Designing a minibinder for dTDP-4-dehydrorhamnose 3,5-epimerase

The target is dTDP-4-dehydrorhamnose 3,5-epimerase from a Marinimicrobia bacterium.

Target sequence: MRRDEDGYNGFGEAYFSTVDQGEIKAWKKHRTMYCNLVVIEGEVKFNLFDDRQTSQTQSQNMSLLLSRNNYARLTIPPHIWFGFKGLGQNNVILNMASLIYDPEEVINLHLNNSIIPNIDW

Starting binder sequence: MKVEKLEDGYKVTLDDGREVILKRKGDQYIANPDPSLNINLQDAFDAAMEVLKRGLISEPVAFRDASNDEIVAEIDSL

Predicted complex (target, then binder):
């Protein structure tokens, strides 16, 4: 990721995350942090959900499969719920966050919650 | 899906005949859901991914809330 590319909103930290086959890590929403994500190994299904009350996409979801064979950078802005499921045997995600880790930045919901309807994982 | 080049973007015709417009704005393309045309966020995303997969653009695609400039997501092919 370059400083002059779209999706760049400052640099706080970058790190690699793993997700086991069949493991789901959801739901997260950031207050101000932008996430730029690339799947560098395996295959990962991302689900995004928009619950913003003034949005024309309110209550809509979007799903995306990323891998080395479907290779792209996903930018998730603040206020968008997201989660991901590991599909490959070994799955590695490069996370490029616009802020340094702050536990007050993230809001979490359990998979079984009353805000985000059941989404096919 | 059918993909047609426009003067300032692309028109993607979904298999059911609905149309999604990718419009160039600066260094990116914009894909907007449109409730009046029954185009939801997934439809806009699927259309944009088809254009990217065909190699027709190298610029990122931003998926915007049509009511304002706030994005829902961006995709940049690598």
């Amino acid at each position: 990721m370059r400083r002059d590319e779209d999706g760049y909103n400052g640099f706080g930290e970058a790190y690699f995350s793993t997700v086991d086959q069949g493991e789901i890590k959801a739901w997260k929403k950031h207050r101000t942090m932008y996430c730029n994500l690339v799947v560098i190994e395996g295959e990962v299904k991302f689900n995004l959900f928009d619950d913003r009350q003034t949005s024309q996409t309110q209550s809509q979801n979007m799903s995306l499969l990323l891998s080395r064979n479907n290779y792209a950078r996903l930018t998730i802005p603040p206020h968008i719920w997201f989660g991901f499921k590991g599909l490959g045997q070994n799955n590695v995600i490069l996370n490029m966050a616009s802020l340094i880790y702050d536990p007050e930045e993230v809001i979490n919901l359990h998979l079984n919650n009353s805000i985000i309807p059941n989404i096919d994982w | 899906m059918k993909v047609e080049k426009l003067e300032d973007g692309y028109k993607v015709t979904l298999d059911d005949g609905r149309e999604v417009i990718l419009k160039r704005k600066g260094d990116q393309y914009i894909a907007n859901p449109d409730p009046s045309l029954n185009i939801n966020l997934q439809d806009a995303f699927d259309a944009a991914m088809e254009v990217l997969k065909r190699g027709l653009i190298s610029e990122p695609v931003a998926f915007r809330d049509a009511s304002n400039d706030e994005i829902v997501a961006e995709i940049d092919s690598l």

All structures and outcomes here are computed predictions, untested by experiment.

1. Binder N40 grazes target Q60, helix residue F45 rests against target M62 and L64, and P60 meets target D6. What does N40Q+F45S+P60E do to the starting design? Prediction: Predicted affinity falls sharply, so the starting design remains the incumbent, the best so far. No reliable complex emerges. Serine probably strips away hydrophobic packing, while glutamate may repel target D6.

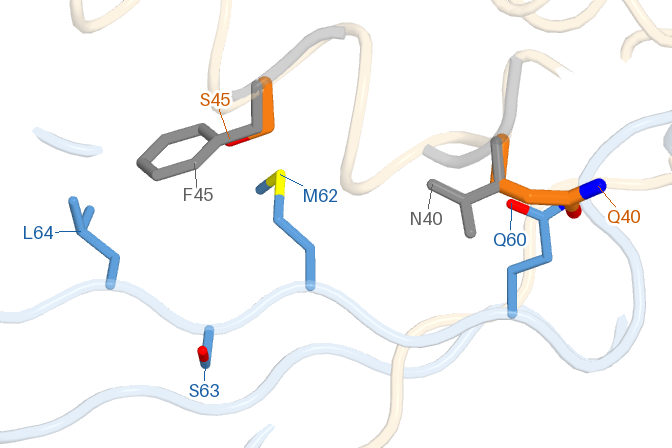
F45S and N40Q overlaid on the incumbent's pose near target Q60, M62, S63 and L64, with old side chains gray, new ones orange and target residues blue. Each close-up shows one of several predicted models, with close polar atoms joined by dashes; a bond that most other predictions lack is treated as absent in the text.

2. Binder Q28 hydrogen-bonds to target D6, A73 brushes a largely hydrophobic patch, and D76 forms a salt bridge with target R73. How does Q28T+A73G+D76N fare? Prediction: Predicted affinity is essentially unchanged, and the incumbent stays. Binder T28 keeps the hydrogen bond, while N76 retains backbone pairing with target R73 and trades the salt bridge for a hydrogen bond. Less repulsion from nearby target E5 may compensate.

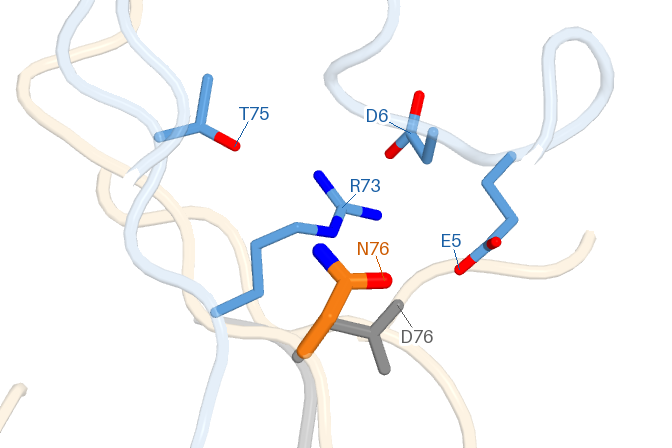
D76N with target E5, D6, R73 and T75.

3. Binder Q42 hydrogen-bonds to the backbone of target S63, while binder I71 lies against target P77 and bonds through its backbone to target R52. What follows from Q42D+I71A? Prediction: The candidate is predicted to bind far worse and is dropped. Its placement is uncertain, but alanine likely sacrifices packing, and aspartate is shorter than glutamine and lacks its donor group.

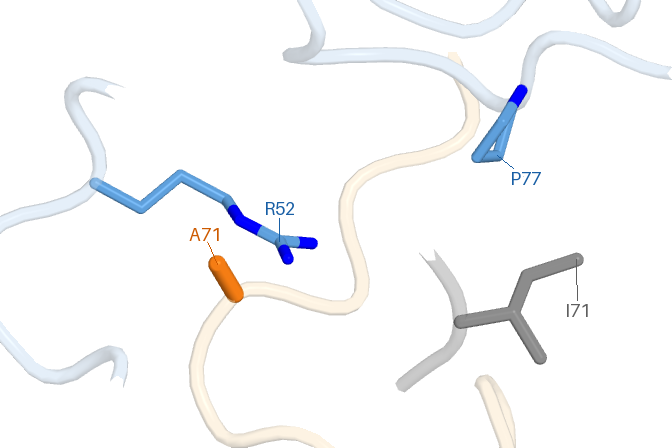
I71A overlaid on the incumbent's pose beside target R52 and P77.

4. Binder Q42 bonds to target S63, E70 pairs with the charge of target R52, and S77 skims target Y71 and A72. What about Q42W+E70Y+S77L? Prediction: Predicted affinity falls, leaving the incumbent in place. No dependable pose is found. Losing the salt bridge and hydrogen bond may outweigh any added hydrophobic surface.

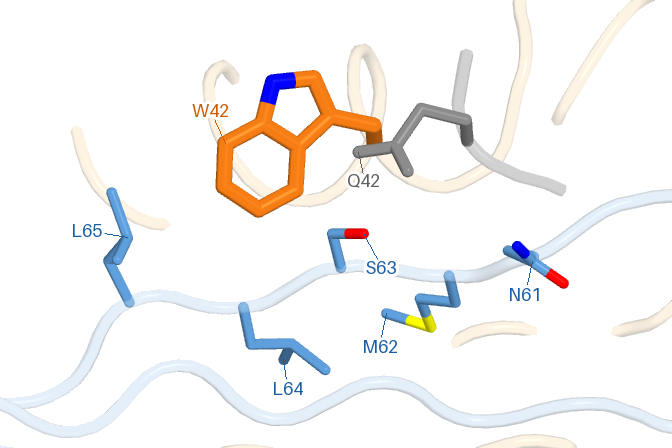
Q42W with target N61 through L65.

5. Binder N40 lightly touches target Q60, and strand residue F63 has no consistent target partner. How does N40S+F63L compare? Prediction: This candidate is predicted to bind better and becomes the incumbent. Binder S40 remains peripheral, whereas L63 now sits against target M62. Leucine may fit that methionine better than a rigid ring, although neither edit is tested alone.

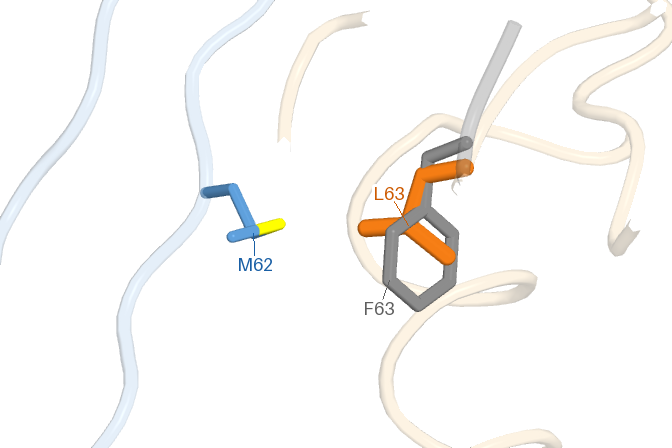
F63L beside target M62.

6. Binder loop residue D27 grazes target D6, and D76 holds target R73 by backbone and charge. What does D27E+D76N do? Prediction: Predicted affinity falls, and neither edit is kept. Binder E27 brushes target Y101, N76 loses steady contact, and Q28 loses its bond to target D6. Candidate 2 tolerates D76N, so D27E or the different sequence context may be responsible.

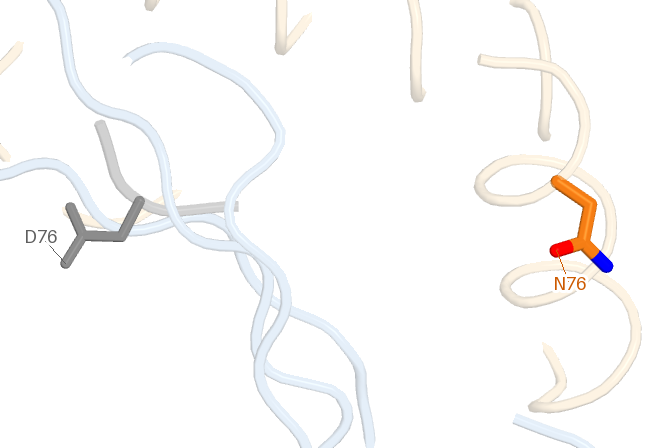
D76N with the old binder overlaid on the new pose and no target residue drawn.

7. Binder P33 rests on target T57, while D34 makes no lasting contact. What is the effect of P33F+D34S? Prediction: Predicted affinity rises, and both edits carry forward. The binder shifts: F33 meets target Q60 and M62, L41 gains target L48 and L64, and F45 reaches target L66. Broader hydrophobic packing plausibly outweighs the lost hydrogen bonds to target Q60 and S63, though each edit's share is unknown.

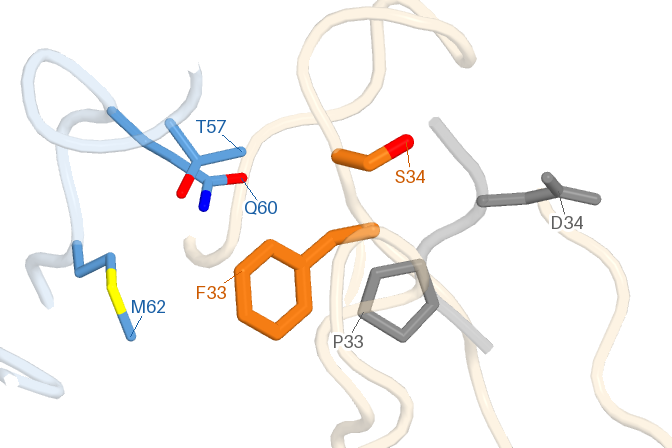
P33F and D34S with target T57, Q60 and M62.

8. Binder I75 skims target R73 and L74, next to the pairing of binder D76 with target R73. How does I75V+D76E fare? Prediction: The candidate is predicted to bind much worse, so the incumbent stands. It cannot be placed reliably. Both edits preserve chemical character, suggesting that side-chain size matters along this strand.

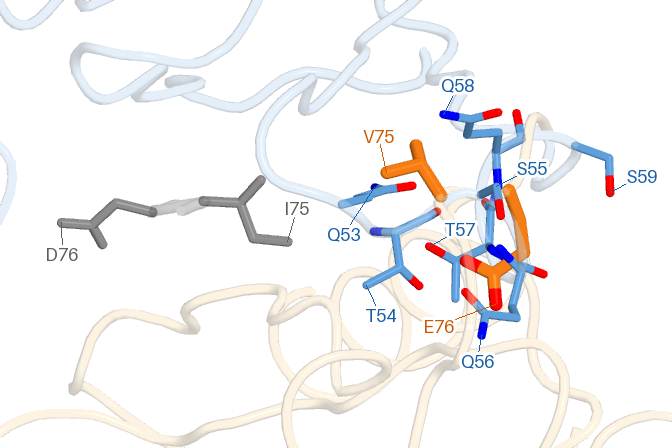
D76E and I75V overlaid on the incumbent's pose, with target Q53 through S59.

9. Binder V72 contacts target M62 and I80, while binder E74 pairs backbones with target T75 and lies near acidic target D6. What comes of V72I+E74R? Prediction: Predicted affinity falls, and the candidate is discarded. Binder R74 gains a salt bridge to target D6, but I72 now meets charged target D50, and binder F33 and L41 lose hydrophobic contacts. The new charge pair apparently cannot repay that loss.

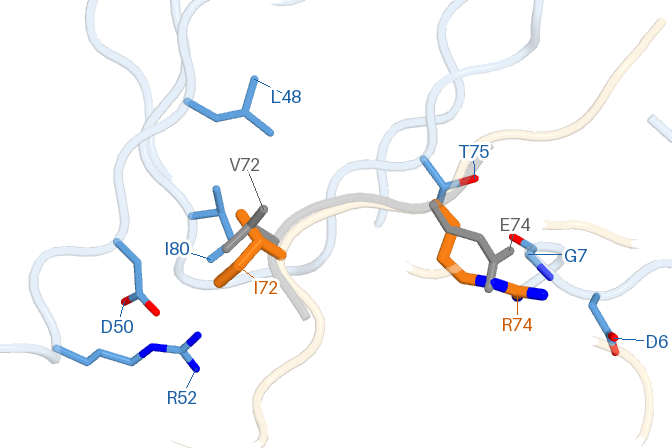
V72I and E74R among target D6, D50, T75 and I80.

10. Binder D65 hydrogen-bonds to target Q53, and A73 lightly touches a patch including target L48, L74 and P77. What does D65E+A73G bring? Prediction: A large fall in predicted affinity leaves the incumbent unchanged. There is no trustworthy pose. Glutamate may overreach the hydrogen bond and glycine may loosen the strand, although candidate 2 tolerates A73G.

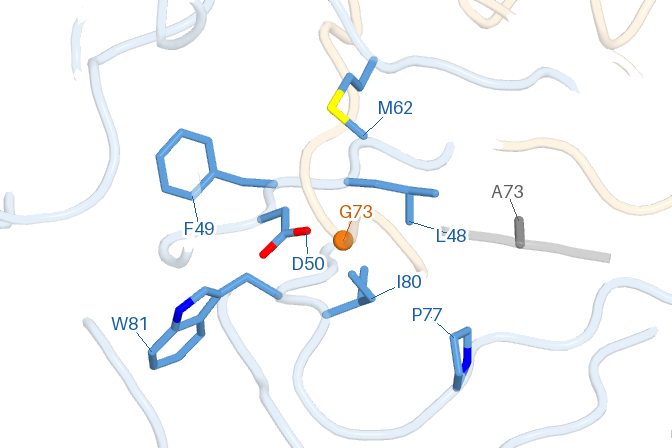
A73G overlaid on the incumbent's pose near target L48, M62, P77 and I80.

11. Binder F33 lies against target Q60 and M62, and binder Q42 now only brushes target S63 through L65. How does F33Y+Q42R compare? Prediction: It is predicted to bind far worse and is set aside. No convincing complex forms. An added hydroxyl and a long, charged side chain may be hard to accommodate beside this mostly hydrophobic strand.

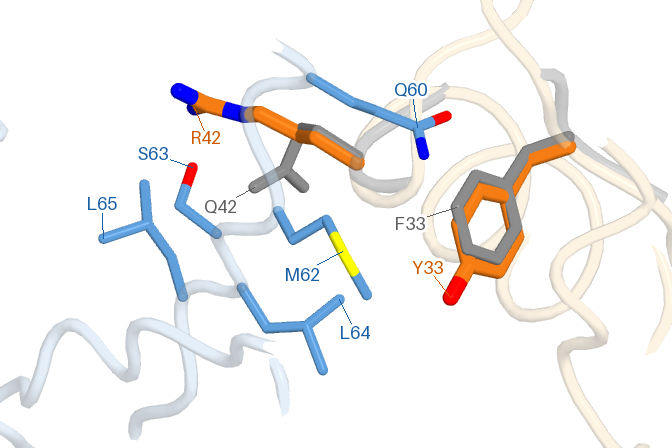
Q42R and F33Y overlaid on the incumbent's pose near target Q60 and M62 through L65.

12. Binder helix residue M49 presses on target N70 and A72, while binder N32 and S77 lack steady contacts. What happens with N32D+M49Q+S77V? Prediction: Predicted affinity rises greatly, making this the incumbent. Binder D32 has no steady partner, Q49 grazes target N70, and V77 grazes target Y71 and A72. The pose shifts, restoring the bond from binder Q42 to target S63 but costing binder F33 and L41 some packing. These contacts do not readily explain the gain; valine's preference for strands may contribute.

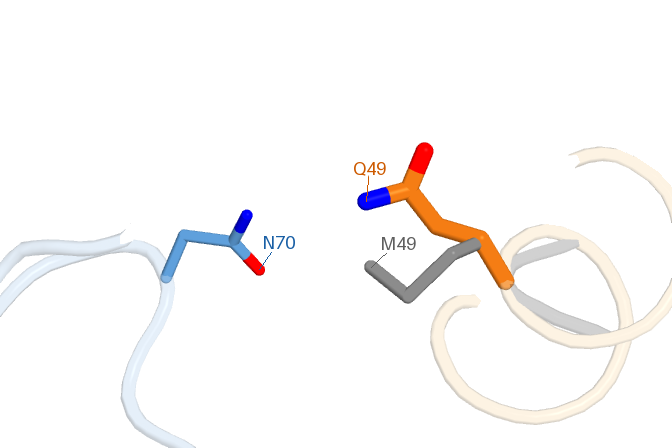
M49Q near target N70, with the old binder overlaid on the new pose.

13. Binder F33 now has no regular partner, and E74 pairs backbones with target T75. What does F33Y+E74Y do? Prediction: The candidate is predicted to bind worse and is not retained. Binder Y33 skims target D50, and Y74 keeps the backbone bond while adding packing against target T75. The contacts leave the decline unexplained.

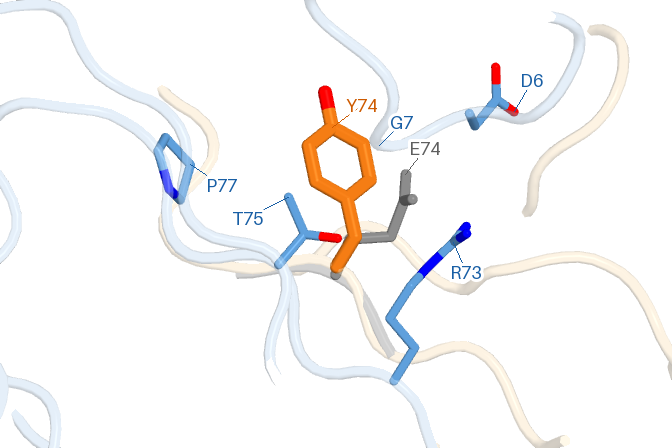
E74Y with target D6, G7, R73, T75 and P77.

14. Binder L41 nestles against target N61 and M62, and binder P60 grazes target D6. What results from L41H+P60Y? Prediction: Predicted affinity falls steeply, and the incumbent holds. With no reliable pose the cause is uncertain, but polar histidine probably replaces leucine poorly, and removing proline may loosen its loop.

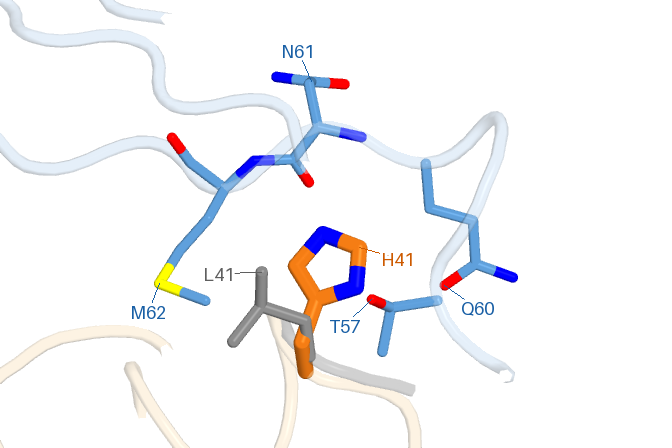
L41H with target T57, Q60, N61 and M62.

15. Binder V72 touches target I80, while the binder's terminal L78 sits among target V38, Y71, A72 and R73. How does V72A+L78Q fare? Prediction: It is predicted to bind worse, so both edits are dropped. Binder A72 makes only glancing contacts, and Q78 hydrogen-bonds to target E5, giving up leucine's packing and backbone bond to target Y71. Lost hydrophobic contact is the likely cost.

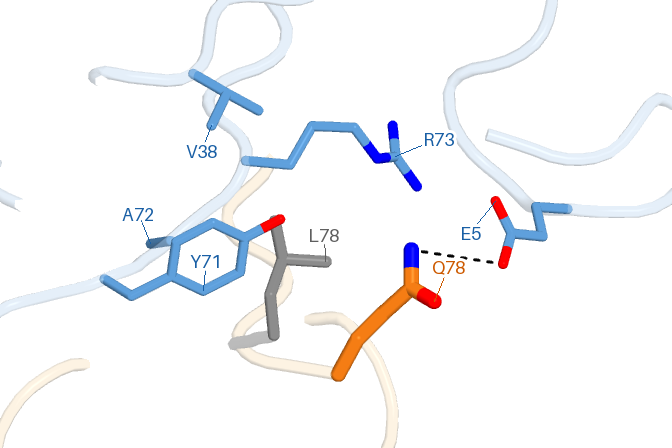
L78Q with target E5, V38, Y71, A72 and R73.

16. Binder F33 lacks steady contact, A73 brushes a patch including target L48, M62 and L74, and binder E74 pairs with target T75. What about F33Y+A73K+E74I? Prediction: Predicted affinity falls a long way, and the incumbent remains. No credible placement emerges. Lysine may force bulk and charge into a hydrophobic spot, though the other edits could also matter.

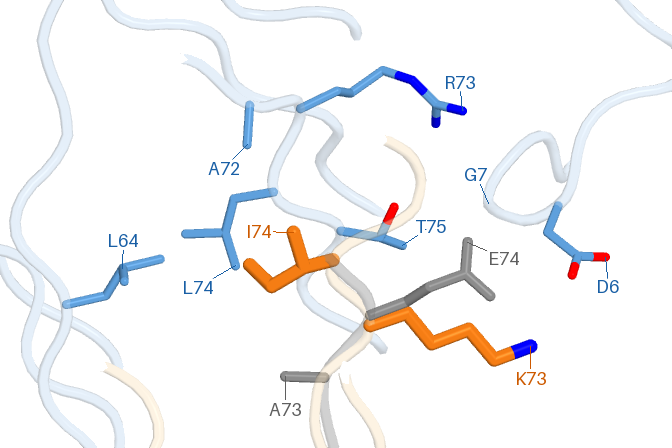
E74I and A73K overlaid on the incumbent's pose near target D6, L64, L74 and T75.

The best design overall is candidate 12, which carries N32D+P33F+D34S+N40S+M49Q+F63L+S77V. Its interface is modelled with confidence, and it is predicted to bind far better than the start.

Final binder sequence: MKVEKLEDGYKVTLDDGREVILKRKGDQYIADFSPSLNISLQDAFDAAQEVLKRGLISEPVALRDASNDEIVAEIDVL

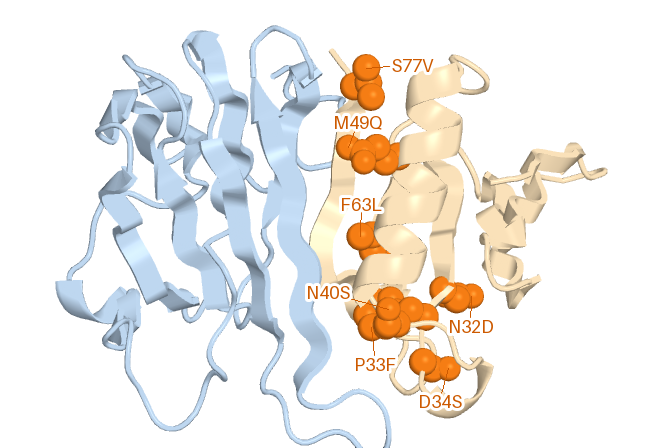
The whole final complex, with the target pale blue, the binder pale orange and side chains that differ from the start as orange spheres.

The predictions favor a binder whose last strand pairs with the target's backbone, joining binder E74, D76 and L78 to target T75, R73 and Y71. They favor hydrophobic side chains at binder L41, F45 and L63 around target M62, at binder V72 against target I80, and at binder L78 beside target V38. Polar support comes from binder Q42, whose amide reaches the backbone of target S63, and from acidic binder E70 and D76, which face target R52 and R73. Asparagine at binder position 76 is tolerated in only one of its two settings.

Because edits come in groups, the cautions are tentative. The predictions favor keeping binder position 73 small, and they disfavor polar replacements at binder positions 41, 45 and 78, replacing Q42, longer acids at 65 and 76, and tyrosine at 33. A new salt bridge or hydrogen bond appears to be a poor trade when it costs hydrophobic packing.